# A helical minibinder against a SnoaL-like protein, swap by swap

The starting design is an 86-residue minibinder that lays its first and third helices and a long C-terminal loop against a bacterial SnoaL-like domain-containing protein. All structures and binding effects described here are computed, not measured.

Target sequence: MQGDPVVSDSLADLADKQAITELIHAYCRAVDRLDVPLGRSIWHEDGYADYGAGYYQGPGRDVIDRICQDHLGLVSHSHLVSNILIRLDGEDAGSEAYVNASLRLMREGAHHQIGVRARYCDRWQKRGDRWGLLHRVVVFDHQEIREVRPMPGHGLPAARDRSDPSYRVLAGGRPEHNEMETR

Starting binder: GVDEVIREVMQAVDDIVEDPDATNQDRIDVYRAQIAQAKDYYDKNPDLAADDRKQLEWLIKAIQSYLKDQIETGETPYGPGGKIPI

Predicted complex (target, then binder):
């Protein structure tokens, strides 16, 4: 006897969606901390990245190197993602994420902020017990450029290396100022 | 350690890129010095963890690209006519 199936997420499905979600966040973290090994580790070795013909089309792992290189000269940068939608199909998955990138740079003697609005349209594959990025298309919408003022120099400055307190906290430690200078 | 060297190299690059008074030659000199520092550490520490080695390799290549662009254009990376990162 067949009835219409009630479609619901199993606990395993929820775990898979959470794993993919955390990989999307880790990708943004990798760019924001210039953590090239982390960013490369998210891609499967045969993954492909399409950031547009005018920027990058090619091996997924190598786009990490290019993006981090292009961010190296920035003062600061953050990639925020939202509206993450994931569809599982066994050991394959698709996702859409909205990304707002905020990039700060020096231009003509003043601080400027570039706001980039885009979406990550991704294919994922689970190999063994690990999800990895197999194909990404970035859909760009627009950017804004405006002059801004940096925060006055108080507290712990952000770092784009492993001295950033996020590394210690995620490993179960307390953040410390010992290896950083205030800007 | 390796984390300190990476931080120092990146800080020096960041500082010279941000300096509105830096000349073309000032930027070239800093990029060359930081490439040399990173290569020296890389060569003297063959037992680095794989991820640390990859990070240094990337950093060296990234600054080499900045140096090449600086020599060819003479402009800051993000000034008028410079690239807009994504």
């Amino acid at each position: 006897m067949q009835g219409d199936p009630v479609v619901s997420d199993s606990l395993a499905d929820l775990a898979d969606k959470q794993a993919i979600t955390e990989l999307i966040h880790a990708y943004c973290r990798a760019v924001d901390r210039l953590d090239v090994p982390l960013g490369r580790s998210i891609w499967h070795e045969d993954g492909y990245a399409d950031y547009g013909a005018g920027y990058y089309q090619g091996p997924g792992r190598d786009v990490i190197d290019r993006i981090c290189q292009d961010h190296l000269g920035l003062v600061s940068h953050s990639h925020l993602v939202s509206n993450i939608l994931i569809r599982l199909d066994g050991e394959d998955a698709g996702s859409e994420a909205y990304v707002n990138a905020s990039l700060r740079l020096m231009r003509e003697g003043a601080h400027h902020q570039i706001g980039v609005r885009a979406r990550y349209c991704d294919r994922w594959q689970k190999r063994g017990d690990r999800w990895g990025l197999l194909h990404r298309v970035v859909v760009f919408d627009h950017q804004e450029i405006r002059e801004v003022r940096p925060m006055p120099g108080h507290g712990l400055p952000a770092a784009r290396d492993r001295s950033d307190p996020s590394y210690r906290v995620l490993a179960g430690g307390r953040p410390e100022h010992n290896e950083m200078e205030t800007r | 350690g390796v984390d300190e060297v990476i931080r120092e190299v990146m800080q020096a690059v960041d500082d010279i890129v941000e300096d509105p008074d830096a000349t073309n030659q000032d930027r070239i000199d800093v990029y060359r010095a930081q490439i040399a520092q990173a290569k020296d550490y890389y060569d003297k520490n063959p037992d680095l963890a794989a991820d640390d080695r990859k990070q240094l390799e990337w950093l060296i290549k990234a600054i080499q690209s900045y140096l090449k662009d600086q020599i060819e254009t003479g402009e800051t990376p993000y000034g008028p006519g410079g690239k807009i990162p994504i």

On helix 1, M10 rests against target L34, L72 and R160, while D14 and E18 pair with target arginines. Helix 3 spreads W58 across target L34, V36, D65, C68 and Q69, with Q55 and Y66 hydrogen-bonding to the target backbone on either side. The loop brings Y78 to target G73, L74 and L105, and I86 to target Y55 and F140.

Every swap is in the binder. Each trial is built on, and compared with, the best design so far, called the parent sequence.

## Trial 1: S65->D and G79->E

Together, S65->D and G79->E give a large predicted loss. The aspartate keeps the hydrogen bond to target Q69, while the glutamate finds no stable partner where glycine grazed target R107. These contacts do not explain the loss, and either swap could be responsible.

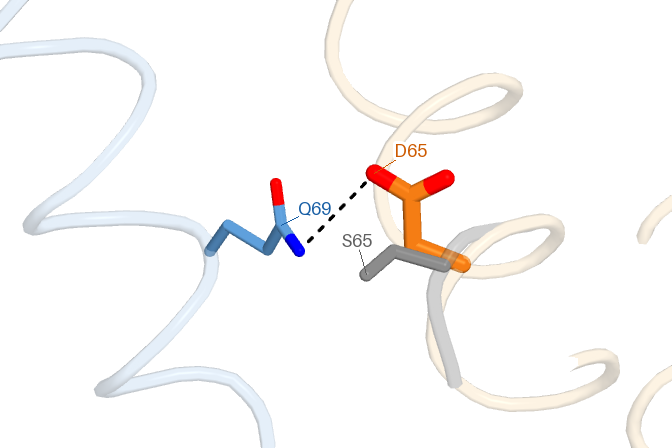
S65->D beside target Q69, with the old side chain gray, the new one orange and the target's residues blue. The close-ups each come from a single predicted structure, whose polar contacts are dashed; the text counts only contacts that most of the models share.

## Trial 2: D51->K

With D51->K, predicted binding is greatly reduced. The aspartate sits against target P37, but the lysine variant cannot be placed reliably. Repulsion from nearby target R162 is a plausible cause.

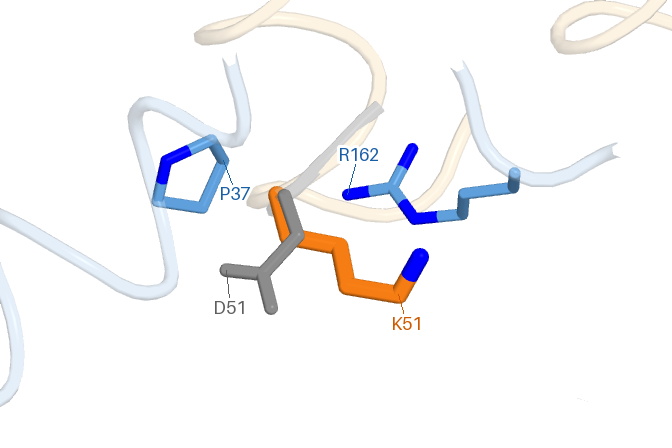
D51->K laid onto the earlier design's pose, with target P37 and R162.

## Trial 3: S65->K

S65->K leaves predicted binding essentially unchanged. Lysine leans on target Q69 where serine hydrogen-bonds to it, which suggests that bond is dispensable. The swap is not kept.

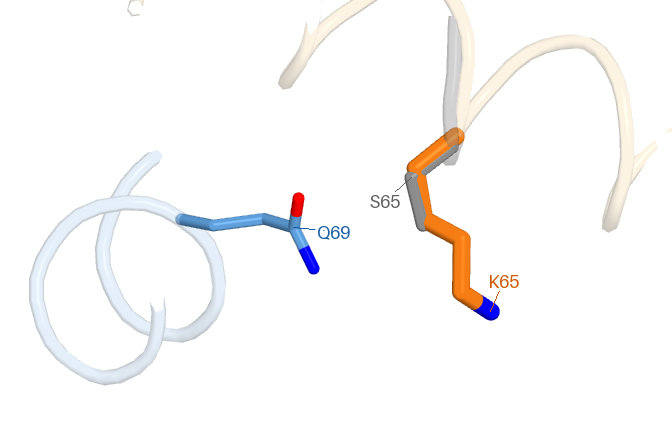
S65->K next to target Q69.

## Trial 4: V17->K

V17->K makes no appreciable difference to predicted binding. Both side chains rest on target G73, so the lysine's aliphatic stem may stand in for valine. The parent sequence stays as it is.

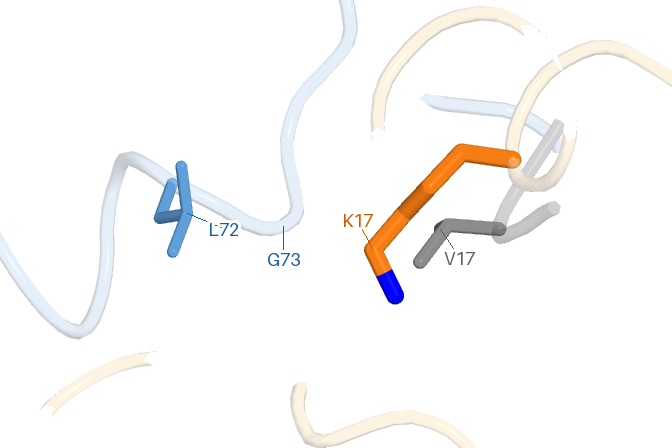
V17->K with target L72 and G73.

## Trial 5: R7->F and Q55->H

Combining R7->F with Q55->H produces a large predicted loss. In the parent sequence, R7 lies against target D161, and Q55 hydrogen-bonds to the backbone of target L34 and V36. Histidine may not reproduce the amide's geometry, but the variant has no dependable model, and removing the arginine could matter as much.

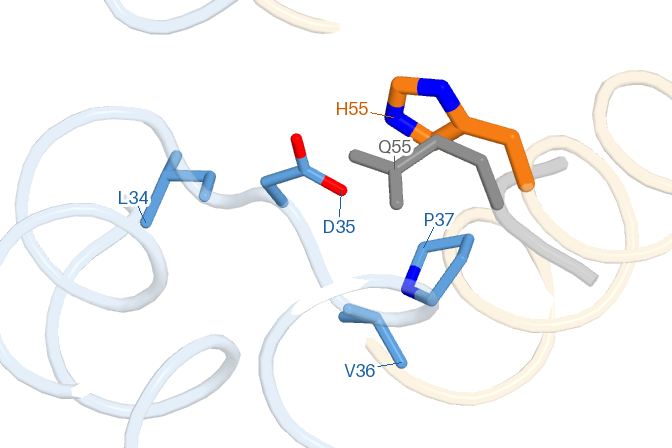
Q55->H with target L34, D35, V36 and P37.

## Trial 6: A62->S and I84->P

Predicted binding holds about level with A62->S and I84->P. Serine retains alanine's contact with target Q69, and proline retains isoleucine's with target I114, so the interface appears to accommodate both. Neither is carried forward.

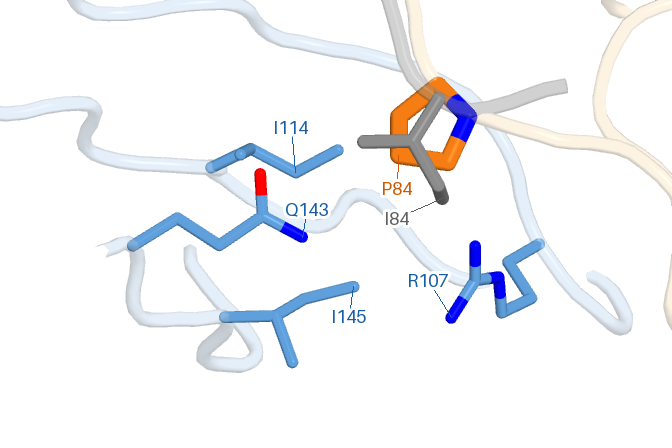
I84->P among target R107, I114, Q143 and I145.

## Trial 7: R7->K and I86->K

R7->K and I86->K sharply reduce predicted binding. The original residues touch target D161 and target Y55 and F140, respectively, and the variant's placement is uncertain. Putting a charge into that aromatic environment could be costly, although the two swaps are not separated.

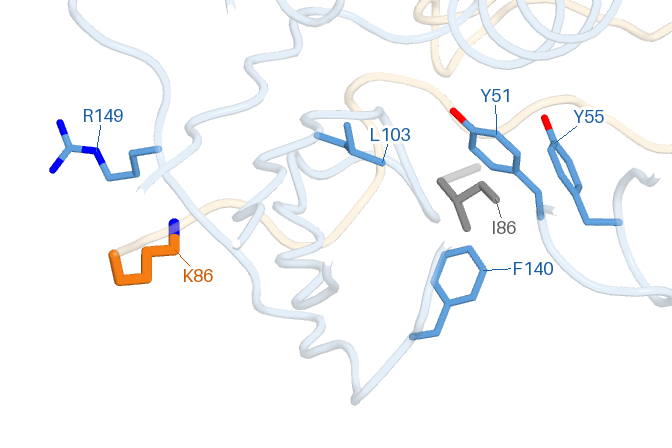
I86->K laid onto the earlier design's pose, with target Y51, Y55, L103, F140 and R149.

## Trial 8: E18->N and K54->E

E18->N with K54->E brings a predicted gain. Position 18 gives up its salt bridge to target R183, and the shorter amide hydrogen-bonds to the backbone of target G73 and M106 while still touching V75. At position 54, a lysine that only brushes target P37 becomes a glutamate paired with target R40. Either new interaction could account for the gain, and both swaps enter the parent sequence.

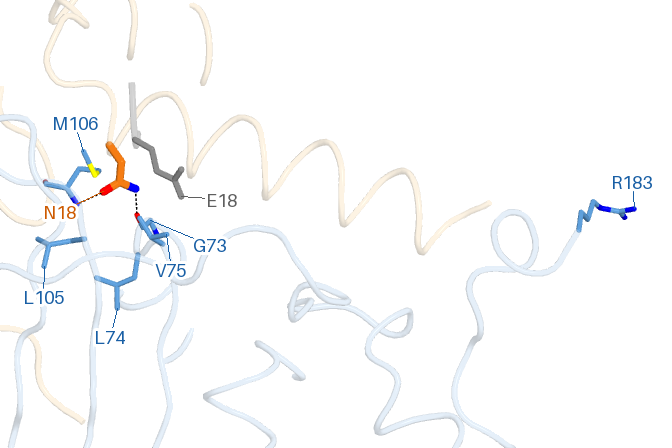
E18->N with target G73, L74, V75, L105, M106 and R183.

## Trial 9: A62->L and Y78->H

A large predicted loss follows A62->L and Y78->H. Tyrosine hydrogen-bonds to the backbone of target D70, G73 and L74 and lies against L105, whereas histidine holds no lasting contact. Leucine at 62 keeps target Q69 and also reaches L72. Losing the tyrosine's anchorage is a likely cause, though the bulkier leucine may contribute.

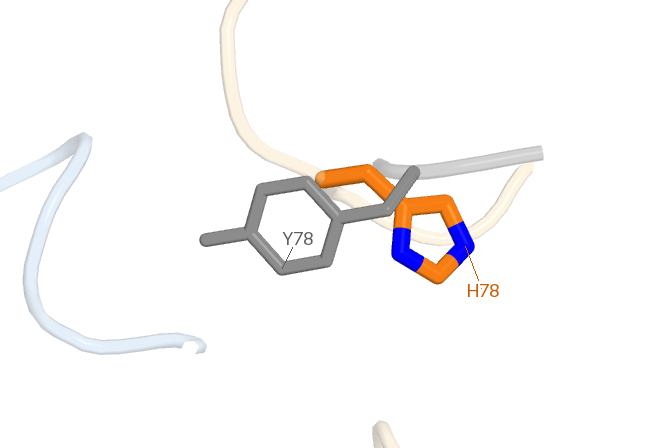
Y78->H, with the old binder laid onto the new pose and no target residue near enough to draw.

## Trial 10: G82->M

After G82->M, predicted binding is about the same. Methionine reaches target I114, where glycine has no regular partner, but the extra contact apparently adds little. The parent sequence keeps glycine.

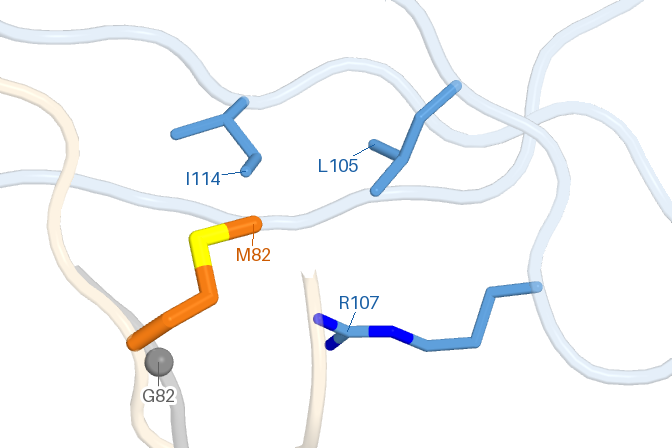
G82->M near target L105, R107 and I114.

## Trial 11: W58->V and S65->T

Predicted binding falls steeply with W58->V and S65->T. The variant cannot be positioned with confidence, but valine could neither cover the indole's broad footprint nor supply its hydrogen bond to the backbone of target D65. Since binder position 65 tolerates lysine, the tryptophan is the stronger suspect, though threonine is not tested alone.

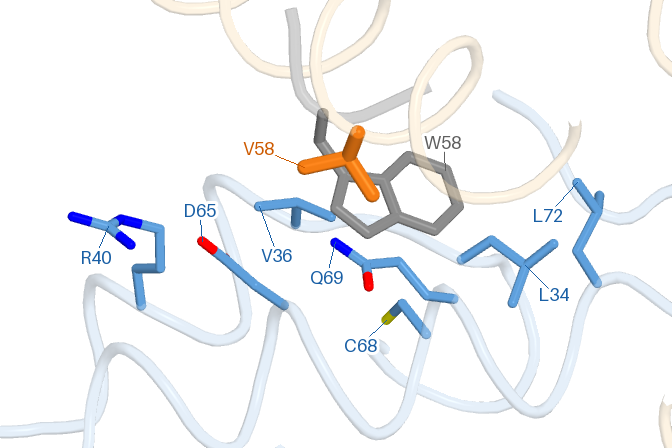
W58->V with target L34, V36, R40, D65, C68, Q69 and L72.

## Trial 12: M10->F and P85->G

With M10->F and P85->G, predicted binding is improved. Phenylalanine keeps methionine's contacts with target L34, L72 and R160 and adds D161, offering a broad, rigid face to the two leucines. Proline only skims the target in this parent sequence, while glycine, which is flexible and has a backbone NH, forms main-chain hydrogen bonds to target Y55 and D70. Next door, the backbone of binder I86 gains bonds to target Y27 and Y51. The credit cannot be divided, and both swaps are kept.

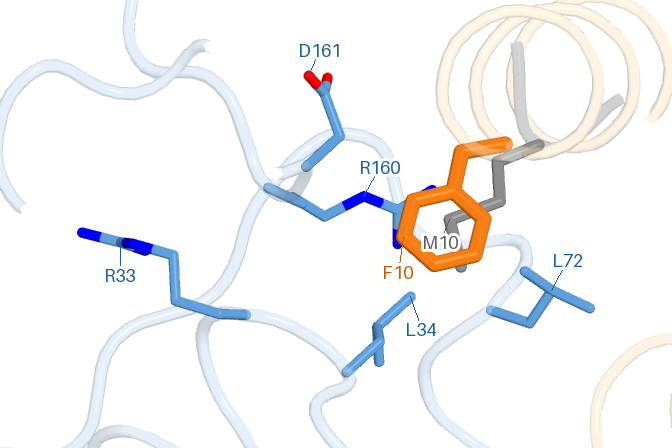
M10->F with target R33, L34, L72, R160 and D161.

## Trial 13: R7->N and L59->F

The pair R7->N and L59->F causes a large predicted loss. Asparagine hydrogen-bonds to target D161, where arginine rested, but phenylalanine makes only glancing contact with leucine's partner, target L72. Binder N18 and Y78 also lose hydrogen bonds to the target backbone, hinting that one or both swaps disturb how the binder sits.

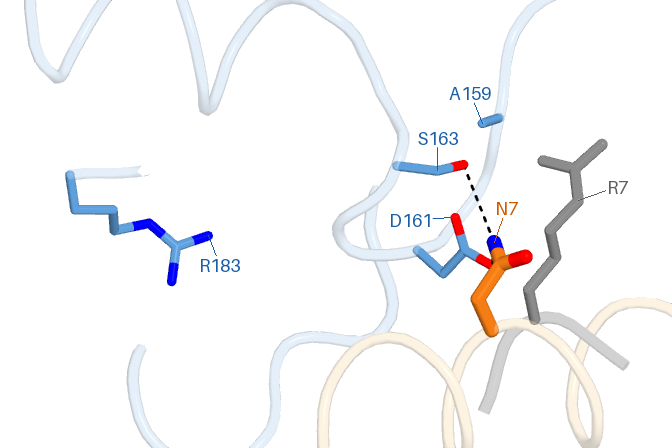
R7->N with target A159, D161, S163 and R183.

## Trial 14: D14->K

D14->K yields a predicted gain. The aspartate forms a salt bridge with target R160 in this parent sequence, whereas lysine lies along target L74 and V75. Its longer chain probably gains more from this nonpolar patch than the ion pair provides. K14 joins the parent sequence.

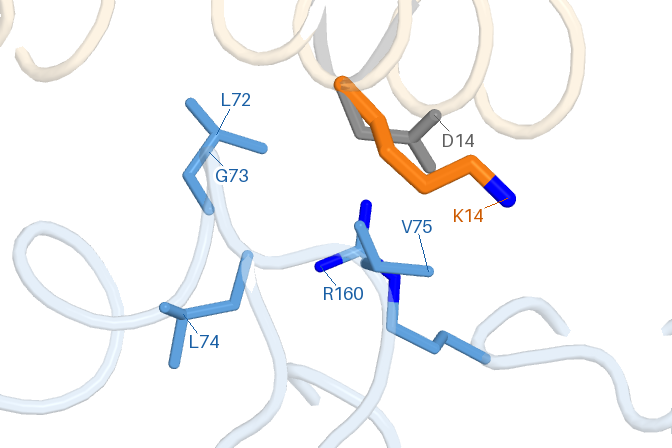
D14->K with target L72, G73, L74, V75 and R160.

## Trial 15: K14->Q and D51->N

K14->Q and D51->N leave predicted binding roughly where it is. Glutamine still covers target L74 and V75 and adds hydrogen bonds to their backbone, while asparagine stays against target P37. Unless the effects cancel, reach seems to matter more than positive charge at 14, and position 51 need not be acidic. Neither swap is retained.

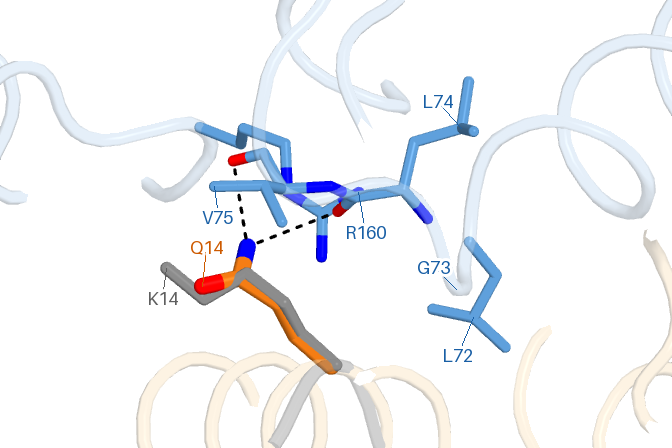
K14->Q with target L72, G73, L74, V75 and R160.

## Trial 16: A62->E and Y66->V

Predicted binding is strongly reduced by A62->E and Y66->V. The glutamate hydrogen-bonds to alanine's partner, target Q69, but comes close to the like charge of target D65. Valine still touches target Q69, yet loses tyrosine's bonds to the backbone of target Q69 and G73. Repulsion and lost anchorage may both contribute.

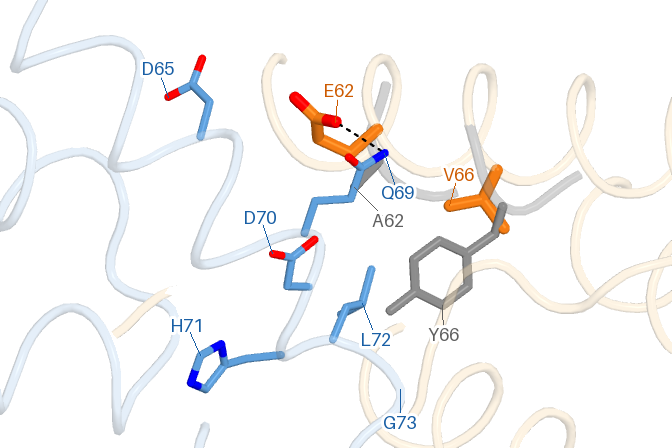
Y66->V and A62->E with target D65, Q69, D70, H71, L72 and G73.

## Trial 17: Q55->F and I63->Y

Q55->F and I63->Y lead to a large predicted loss. Phenylalanine stays against target P37 but cannot make glutamine's hydrogen bonds to the backbone of target L34 and V36. Tyrosine meets target L72 more fully than isoleucine does, while binder V13 loses its contact there. The missing bonds or crowding around that leucine could explain the result, and the parent sequence stands.

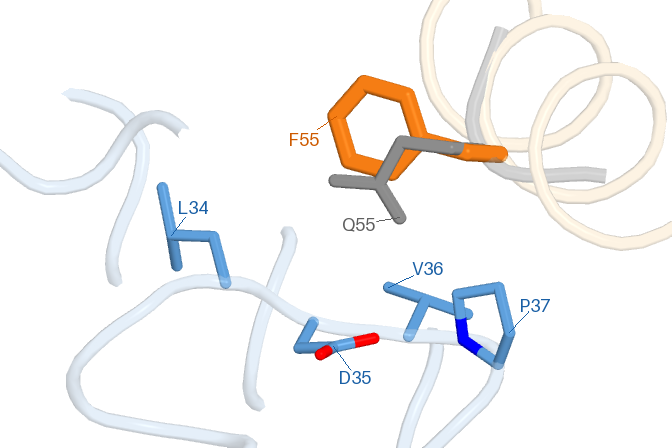
Q55->F with target L34, D35, V36 and P37.

## The best design: M10->F, D14->K, E18->N, K54->E and P85->G

The variant from trial 14 ranks highest, with a large predicted gain over the start and a confidently modelled interface.

Final binder: GVDEVIREVFQAVKDIVNDPDATNQDRIDVYRAQIAQAKDYYDKNPDLAADDREQLEWLIKAIQSYLKDQIETGETPYGPGGKIGI

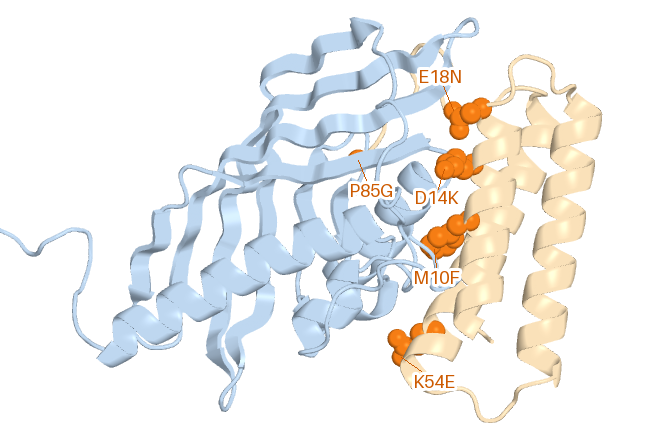
The whole final complex, with the target pale blue, the binder pale orange and the side chains that differ from the start as orange spheres.

## What this target wants from a binder

The predictions favor nonpolar cover over target L34, V36 and L72, supplied by binder F10, W58 and L59. Around that patch they favor side chains that hydrogen-bond to the target backbone: amides at binder positions 18 and 55, and tyrosines at 66 and 78. Position 14 suits a long side chain, lysine or glutamine, that reaches target L74 and V75. Acids at binder 52 and 54 meet target R162 and R40. In the tail, the favored arrangement has glycine at 85 making backbone bonds and a hydrophobic residue at 86 against target A101, Y120 and F140.

Binder positions 17, 65, 82 and 84 each accept a substitution with little predicted effect. The clearest thing to avoid is lysine at 51. The other warnings come from paired swaps and are less certain: shrinking the binder's aromatics at 58, 66 or 78, replacing R7 or Q55, adding bulk at 59, 62 or 63, introducing acids at 65 and 79, or putting lysine at 86.